Mutations in a minibinder against a Pedobacter DinB-like protein

The target was a DinB-like domain-containing protein from Pedobacter.

Target sequence: MTKQDYIHIYERDLQRLITEMEAYGQQEEIWLTAPGISNTAGHLTQHLIGNLRTFVCLPMGGFPYERDREAEFKAVRFTYEALLKELYALKADVKTSIEKLEDLDAAYPIEVKEVYEGQTNDFMLCHLLAHLAYHTGQINYHRRLLTK

Starting binder sequence: SYWDFLEDMLEMFEFFGSPEAFVDFLLSDFKEEDDGEDYEEEKKIAQLELSVFKKYFEKQLASGKLSPEFEDLANKAKAEIEKELEVLAKAN

Computed backbone of the complex, before any changes:
Amino acid sequence: MTKQDYIHIYERDLQRLITEMEAYGQQEEIWLTAPGISNTAGHLTQHLIGNLRTFVCLPMGGFPYERDREAEFKAVRFTYEALLKELYALKADVKTSIEKLEDLDAAYPIEVKEVYEGQTNDFMLCHLLAHLAYHTGQINYHRRLLTK
Amino acid sequence: SYWDFLEDMLEMFEFFGSPEAFVDFLLSDFKEEDDGEDYEEEKKIAQLELSVFKKYFEKQLASGKLSPEFEDLANKAKAEIEKELEVLAKAN
């Protein structure tokens, strides 16, 4: 995997998330709750923004960010339109951040307390991409099961 | 814990009905374009994404930290990924 490979995949997966959010028939549906659903699509999207800002954009790109992880899941922090705007900004800033990396095999600059002990930039990009795809899959299911 | 997402992801493979179903989700954009103008680009993206997940599962399996249940799920997911990579390598 090269930096350009990661840039390409992250742009594609973030665009997939944007496309999922745009596929809701009514914008308020991103906040729908139901028995057996722990997190709404809106909250998962807020979580993904906070996650990638914290673990990609800040440490790799130097973009200042102060995370409130609890609020990602417990508050409606953004309107639908603001979420989409944040996702487009995130997509651009993730690209810039990965471009700034000098060495994928170098040590990741922030110790992630609960992530497994693969601490290279390369490992963290793999881990965070899997996390993005995982929650995008949850959002896909939320939309398909709860909206008609 | 908040960072035990690998175990949550492997349980989500079961929620999708199988590791195969999750791989189908990862390939959904490619399959929608299998005869369109973007076929070669979507094929390349699919190959790269599957390669990332293969590498990720290989690192996790090598860690020795997975329970036997999650080790089995990760091996099944990796095997499905390897099959799809072989299919993509032969597709035109």
């Amino acid at each position: 995997m090269t930096k350009q490979d990661y840039i390409h995949i992250y742009e594609r997966d973030l665009q997939r998330l944007i496309t999922e959010m745009e596929a809701y028939g009514q914008q308020e549906e991103i906040w729908l709750t139901a028995p057996g659903i722990s997190n709404t699509a809106g909250h998962l999207t807020q979580h993904l923004i906070g996650n990638l800002r914290t673990f990609v954009c800040l440490p790799m790109g130097g973009f200042p960010y102060e995370r409130d992880r609890e609020a990602e899941f417990k508050a409606v922090r953004f309107t639908y339109e603001a979420l989409l705007k944040e996702l487009y900004a995130l997509k651009a800033d993730v690209k810039t951040s990965i471009e700034k990396l000098e060495d994928l095999d170098a040590a990741y600059p922030i110790e992630v307390k609960e992530v497994y002990e693969g601490q290279t930039n390369d490992f963290m990009l793999c881990h965070l991409l899997a996390h993005l795809a995982y929650h995008t899959g949850q959002i896909n299911y939320h939309r398909r099961l709860l909206t008609k | 814990s908040y960072w035990d997402f690998l175990e949550d992801m492997l349980e989500m493979f079961e929620f999708f009905g199988s590791p195969e179903a999750f791989v189908d989700f990862l390939l959904s954009d490619f399959k929608e374009e299998d005869d369109g103008e973007d076929y070669e680009e979507e094929k390349k993206i699919a190959q790269l994404e599957l390669s990332v997940f293969k590498k990720y599962f290989e690192k996790q399996l090598a860690s020795g930290k997975l329970s036997p249940e999650f080790e089995d799920l990760a091996n099944k997911a990796k095997a499905e990924i390897e099959k799809e990579l072989e299919v993509l390598a032969k597709a035109n």

All structures were computed, and every effect on binding was judged from those models rather than measured.

1. With the starting design as the template, mutating binder Met12 to Asp in helix 1 left predicted binding about the same. Methionine had rested against target Tyr134; aspartate kept that contact and hydrogen-bonded to target Tyr134 and Gln138. The new bonds may have only offset the cost of taking a carboxylate out of water. The template was retained.

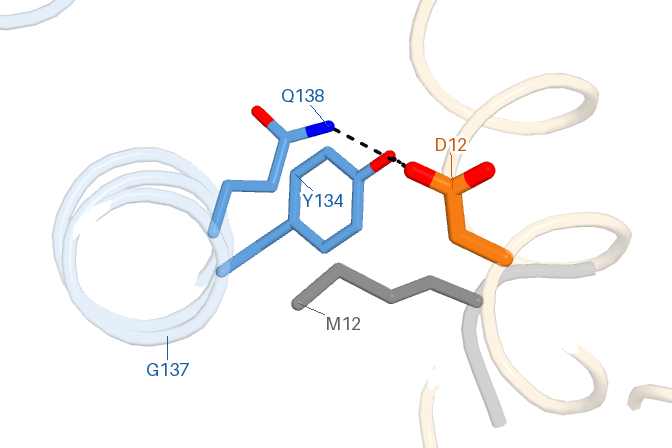
Binder Met12 to Asp, with the old side chain in gray, the new one in orange, and target Tyr134, Gly137 and Gln138 in blue. Here and below, any dashes link polar atoms that lie close in one sampled model; the text follows the consensus of the predictions, so the two can differ.

2. The Gln60 to Asp variant, in binder helix 3, was predicted to bind far more weakly and was discarded. Glutamine had lain against target Tyr116. A shorter, charged side chain may suit that aromatic neighbor poorly, but the variant could not be placed reliably on the target, so the cause remained uncertain.

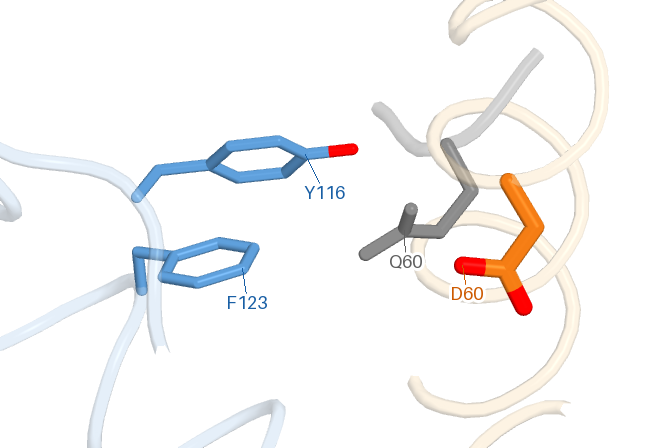
Binder Gln60 to Asp, with target Tyr116 and Phe123.

3. Glu49 to Gly, also in binder helix 3, came out behind the template in the prediction. Glutamate had touched target Ile9 and formed a salt bridge with target Arg16, despite the like charge of nearby Asp13. Glycine removed that repulsion but lost the bridge and only grazed Ile9. The lost contacts, along with glycine's tendency to loosen helices, probably outweighed the relief.

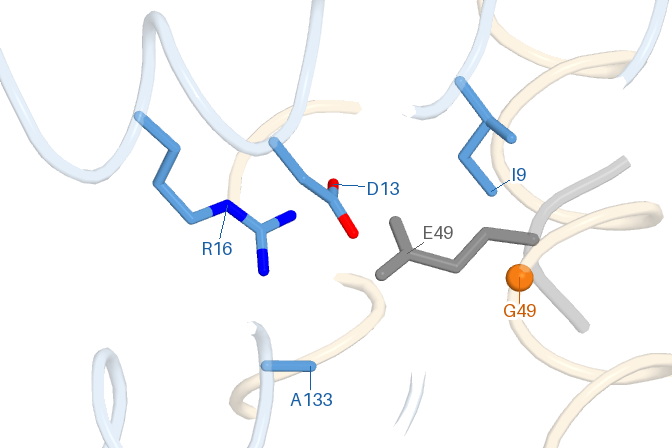
Binder Glu49 to Gly, with target Ile9, Asp13, Arg16 and Ala133.

4. Changing Trp3 to Asn in binder helix 1 made no clear difference to the prediction, and the template stood. The indole had leaned on target Glu114, whereas asparagine found no lasting partner. This suggested that the contact with the target loop contributed little.

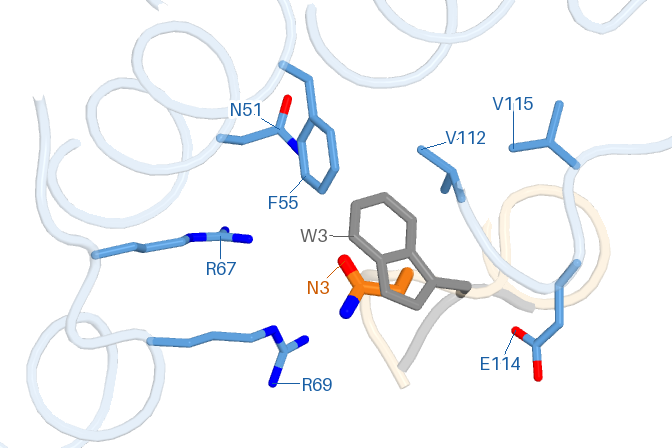
Binder Trp3 to Asn, with target residues including Arg67, Arg69, Glu114 and Val115.

5. With Val52 to Phe in helix 3, the design was expected to be a weaker binder and was set aside. Valine had sat among target Met1, Cys126 and Leu129. Phenylalanine kept these neighbors and reached Ile9, but binder Lys55 lost its hydrogen bond to target Tyr6, and binder Tyr56 left target Phe123. The ring may have been too bulky for the site.

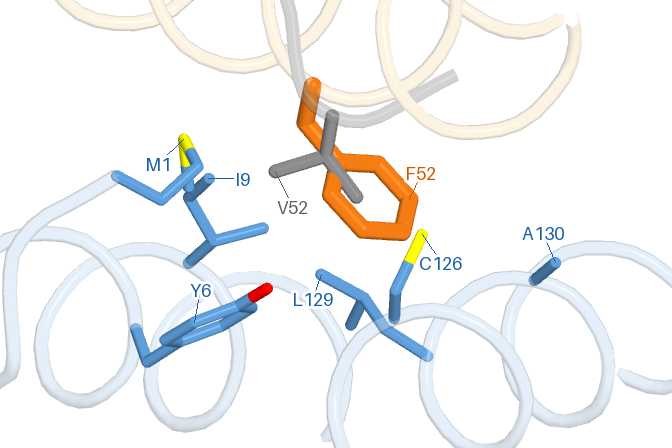
Binder Val52 to Phe, with target Met1, Ile9, Cys126 and Leu129 among the residues shown.

6. Lys55 to Thr in binder helix 3 came out level in the prediction and was not adopted. Lysine had hydrogen-bonded to target Tyr6, paired with Asp122 and lain against Cys126; threonine merely brushed Cys126. Polar contacts made by a flexible side chain often yield little net energy, which could explain the tolerance.

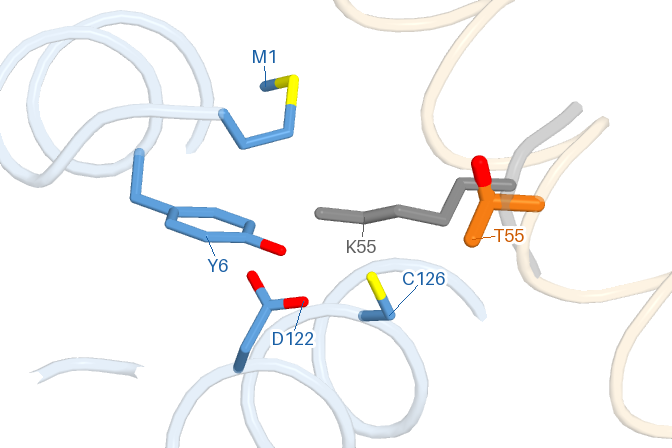
Binder Lys55 to Thr, with target Met1, Tyr6, Asp122 and Cys126.

7. The Trp3 to Arg variant was predicted to bind about as tightly as the template, which stayed in place. Although its charge complemented target Glu114, arginine formed no persistent contact to replace that of the indole.

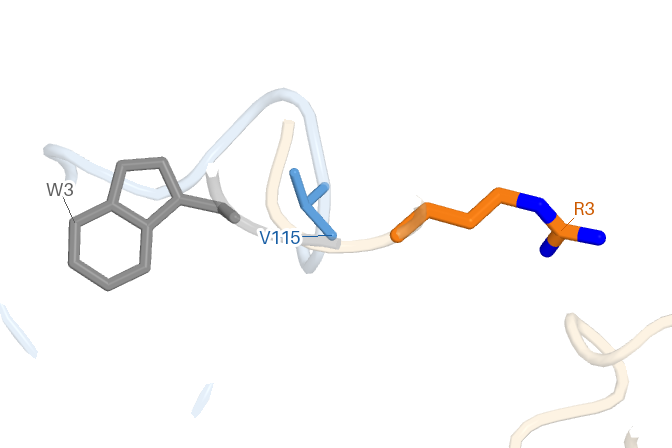
Binder Trp3 to Arg near target Val115, with the old binder overlaid on the new pose.

8. Mutating binder Lys55 to Leu changed neither the expected binding nor the template. Leucine preserved the nonpolar contact with target Cys126 while giving up the polar links to Tyr6 and Asp122. As with threonine, those links appeared dispensable.

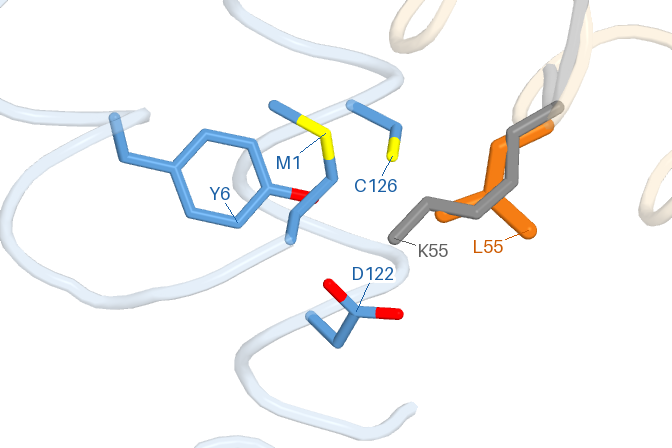
Binder Lys55 to Leu, with target Met1, Tyr6, Asp122 and Cys126.

9. Phe53 to Leu in binder helix 3 ran even with the template in the prediction and was not carried forward. The ring had covered target Ala130 and Ala133, whose small side chains leave room for a large hydrophobic partner. Leucine still reached Ala130, and binder Tyr2 gained contacts with target Tyr116 and His127, perhaps compensating for the loss of Ala133.

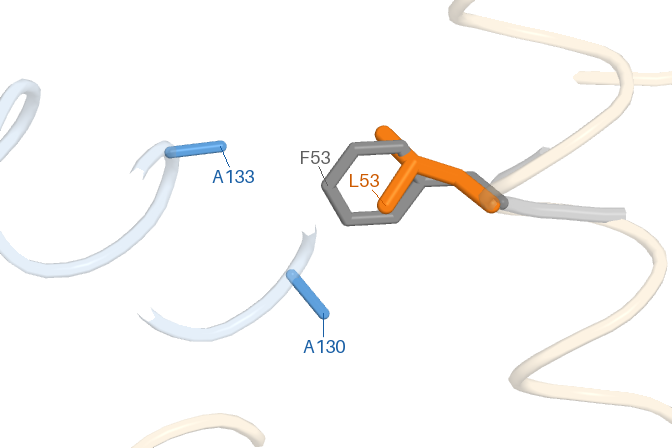
Binder Phe53 to Leu, with target Ala130 and Ala133.

10. The Phe53 to Val variant was predicted to bind more weakly and was dropped. Valine held neither target alanine. Set beside leucine, it suggested that hydrophobicity was insufficient without the length to cross the gap; valine's lower helix propensity may also have mattered.

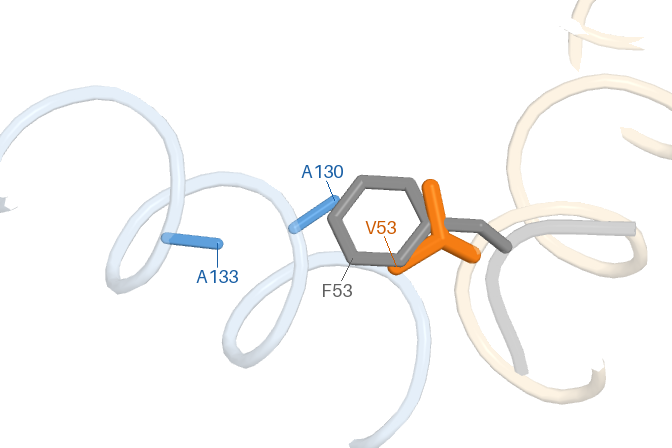
Binder Phe53 to Val, with target Ala130 and Ala133.

11. Lys65 to Ala, in a binder loop, left predicted binding essentially unchanged, and the template was kept. Lysine had only skimmed target Tyr116, and alanine made no stable contact, so there was apparently little to lose.

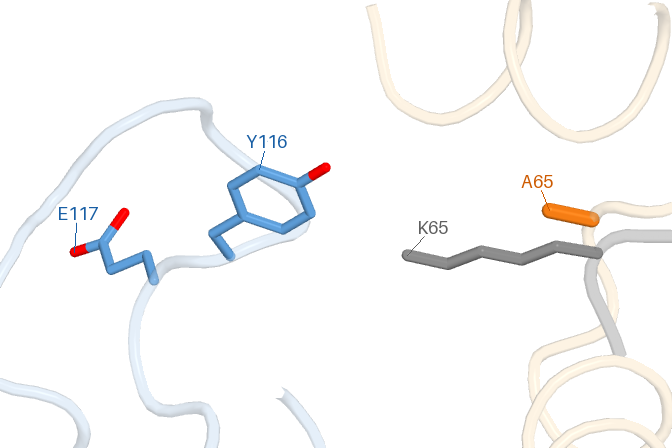
Binder Lys65 to Ala, with target Tyr116 and Glu117.

12. The Lys59 to Ile variant, in binder helix 3, was expected to be a comparable binder and was not taken up. Isoleucine met target Phe123 as lysine had, suggesting that a hydrocarbon surface sufficed. The contacts of binder Met9, Lys55 and Tyr56 with target Ala130, Tyr6 and Phe123, respectively, also lapsed, so such losses alone were unlikely to explain a weaker prediction.

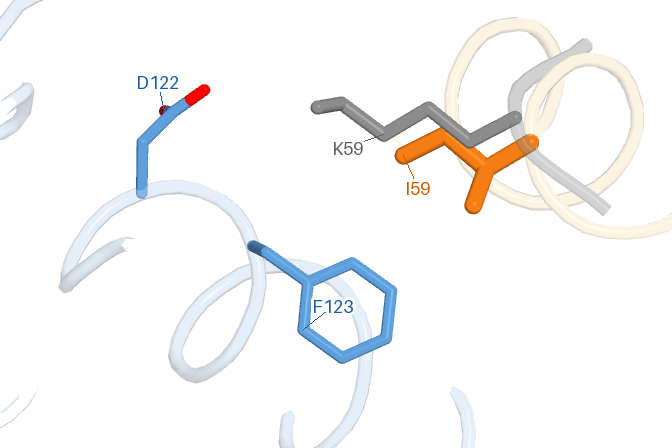
Binder Lys59 to Ile, with target Asp122 and Phe123.

13. Binder Val52 to Gln fell behind the template in the prediction. Glutamine retained the contacts with target Met1, Cys126 and Leu129 and hydrogen-bonded to target Tyr6, which binder Lys55 released. An amide was probably costly in this largely nonpolar site. Both replacements were larger than valine, which also pointed to limited room.

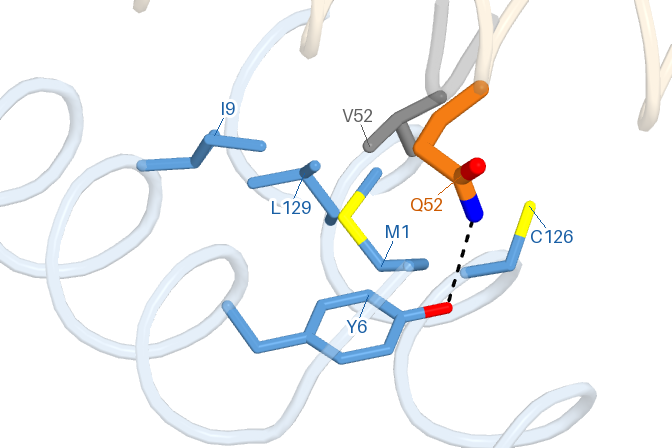
Binder Val52 to Gln, with target Met1, Tyr6, Ile9, Cys126 and Leu129.

14. For binder Trp3 to His, the prediction was about the same, and the template remained. The smaller ring lost the contact with target Glu114 and settled on no other, in keeping with asparagine and arginine at this position.

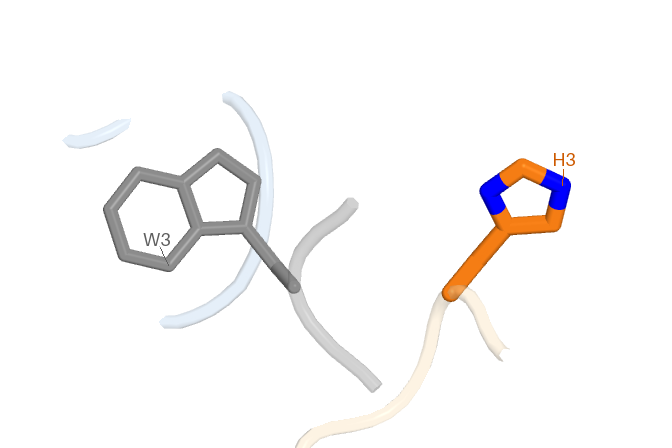
Binder Trp3 to His, with the old binder overlaid on the new pose and no target residue near enough to draw.

15. The Phe25 to Trp variant, in binder helix 2, was predicted to bind more tightly and became the template. Tryptophan preserved phenylalanine's packing against target Arg16, Thr136, Gly137 and Asn140, and added a hydrogen bond to the backbone of target Ala133. Target Arg16 changed partners, bonding to binder Ser28 and the Trp25 backbone while releasing binder Glu49 and the Leu26 backbone. The indole, a broad surface with an NH donor, probably suited the accessible target backbone here, although the rearrangement may also have contributed.

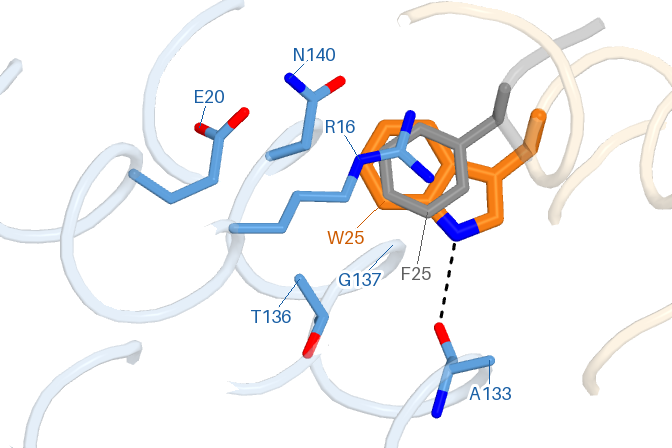
Binder Phe25 to Trp, with target Arg16, Glu20, Ala133, Thr136, Gly137 and Asn140.

16. Asp8 to Tyr in binder helix 1 came out ahead in the prediction and joined Trp25 in the template. Aspartate had touched only target Tyr134. Tyrosine lay against target His127, His131 and Tyr134 and hydrogen-bonded to the backbone of Ala130 and His131. The gain plausibly came from exchanging a short, charged group for a ring that could fit among aromatic neighbors and anchor its hydroxyl.

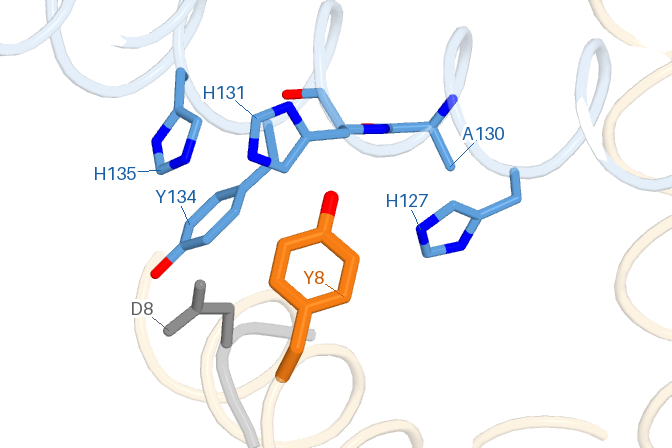
Binder Asp8 to Tyr, with target His127, Ala130, His131, Tyr134 and His135.

17. With Phe15 to Lys in helix 1, the design was expected to be a far weaker binder and was rejected. In the template, the ring had covered target Tyr134, Gly137, Gln138 and Tyr141; lysine engaged none of them consistently. Binder Trp25 and Ser28 also lost their hydrogen bonds to target Arg16. A flexible cation apparently could not replace the ring between the tyrosines, and the disturbance spread to helix 2.

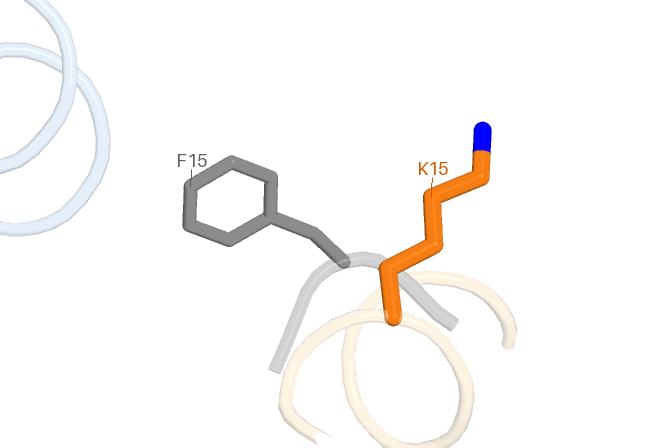
Binder Phe15 to Lys, with the old binder overlaid on the new pose and no target residue near enough to draw.

18. The Tyr2 to Asp variant, at the start of binder helix 1, was predicted to bind more weakly and was not kept. Tyrosine had made only glancing contact with target Glu114. Aspartate hydrogen-bonded to target His47 and Asn51 and formed salt bridges with Arg67 and Arg69. However, binder Phe15 and Phe16 both left target Tyr134, and Phe15 also left target Gly137. The new polar contacts may have drawn the helix away from more valuable packing.

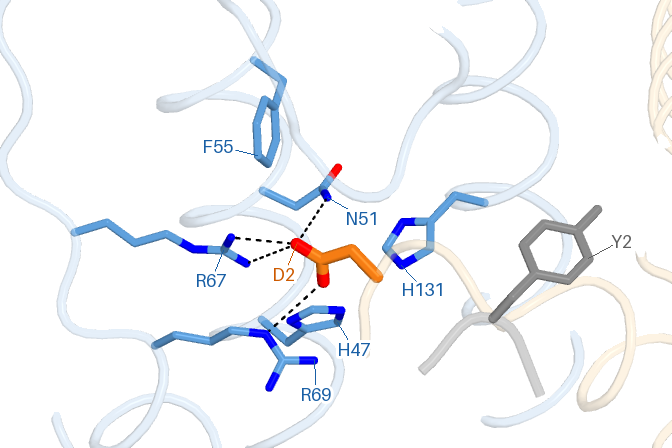
Binder Tyr2 to Asp near target residues including His47, Asn51, Arg67 and Arg69, with the old binder overlaid on the new pose.

19. Binder Trp3 to Phe came out level in the prediction and was not adopted. Neither ring held a lasting target contact, and a new contact between binder Tyr8 and target Ala130 brought no evident benefit.

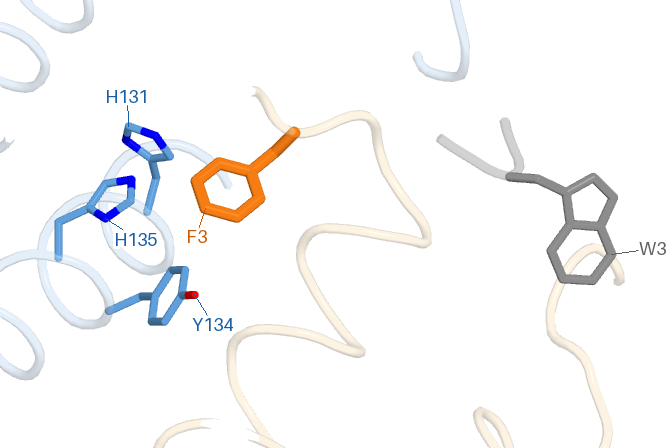
Binder Trp3 to Phe, with target His131, Tyr134 and His135 and the old binder overlaid on the new pose.

The best design combined Phe25 to Trp and Asp8 to Tyr. Its interface was modelled with confidence, and it was predicted to bind far more tightly than the starting design.

Final binder sequence: SYWDFLEYMLEMFEFFGSPEAFVDWLLSDFKEEDDGEDYEEEKKIAQLELSVFKKYFEKQLASGKLSPEFEDLANKAKAEIEKELEVLAKAN

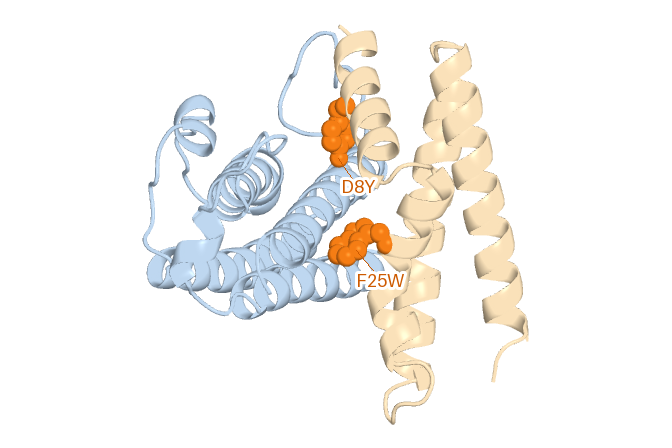
The final complex, with the target in pale blue, the binder in pale orange, and binder Tyr8 and Trp25 as orange spheres.

The predictions favored aromatic side chains along the target's helical surface from His127 to Tyr141. Binder Tyr8 and Trp25 each combined broad packing with hydrogen bonding to the target backbone, while binder Phe15 covered the patch between target Tyr134 and Tyr141. In binder helix 3, they favored compact, nonpolar valine at position 52, a hydrophobic residue with the reach of leucine or phenylalanine at 53, glutamate over glycine at 49, and glutamine over aspartate at 60. Binder Tyr56 against target His127, and the salt bridges from binder Asp29 and Glu42 to the target's Arg12 and Arg16 patch, persisted but were not tested. Binder positions 3, 12, 55, 59 and 65 tolerated the replacements tried.

The predictions disfavored lysine at binder position 15, larger or polar residues at 52, a short side chain at 53, and aspartate at 2, where new salt bridges came with a loss of aromatic packing.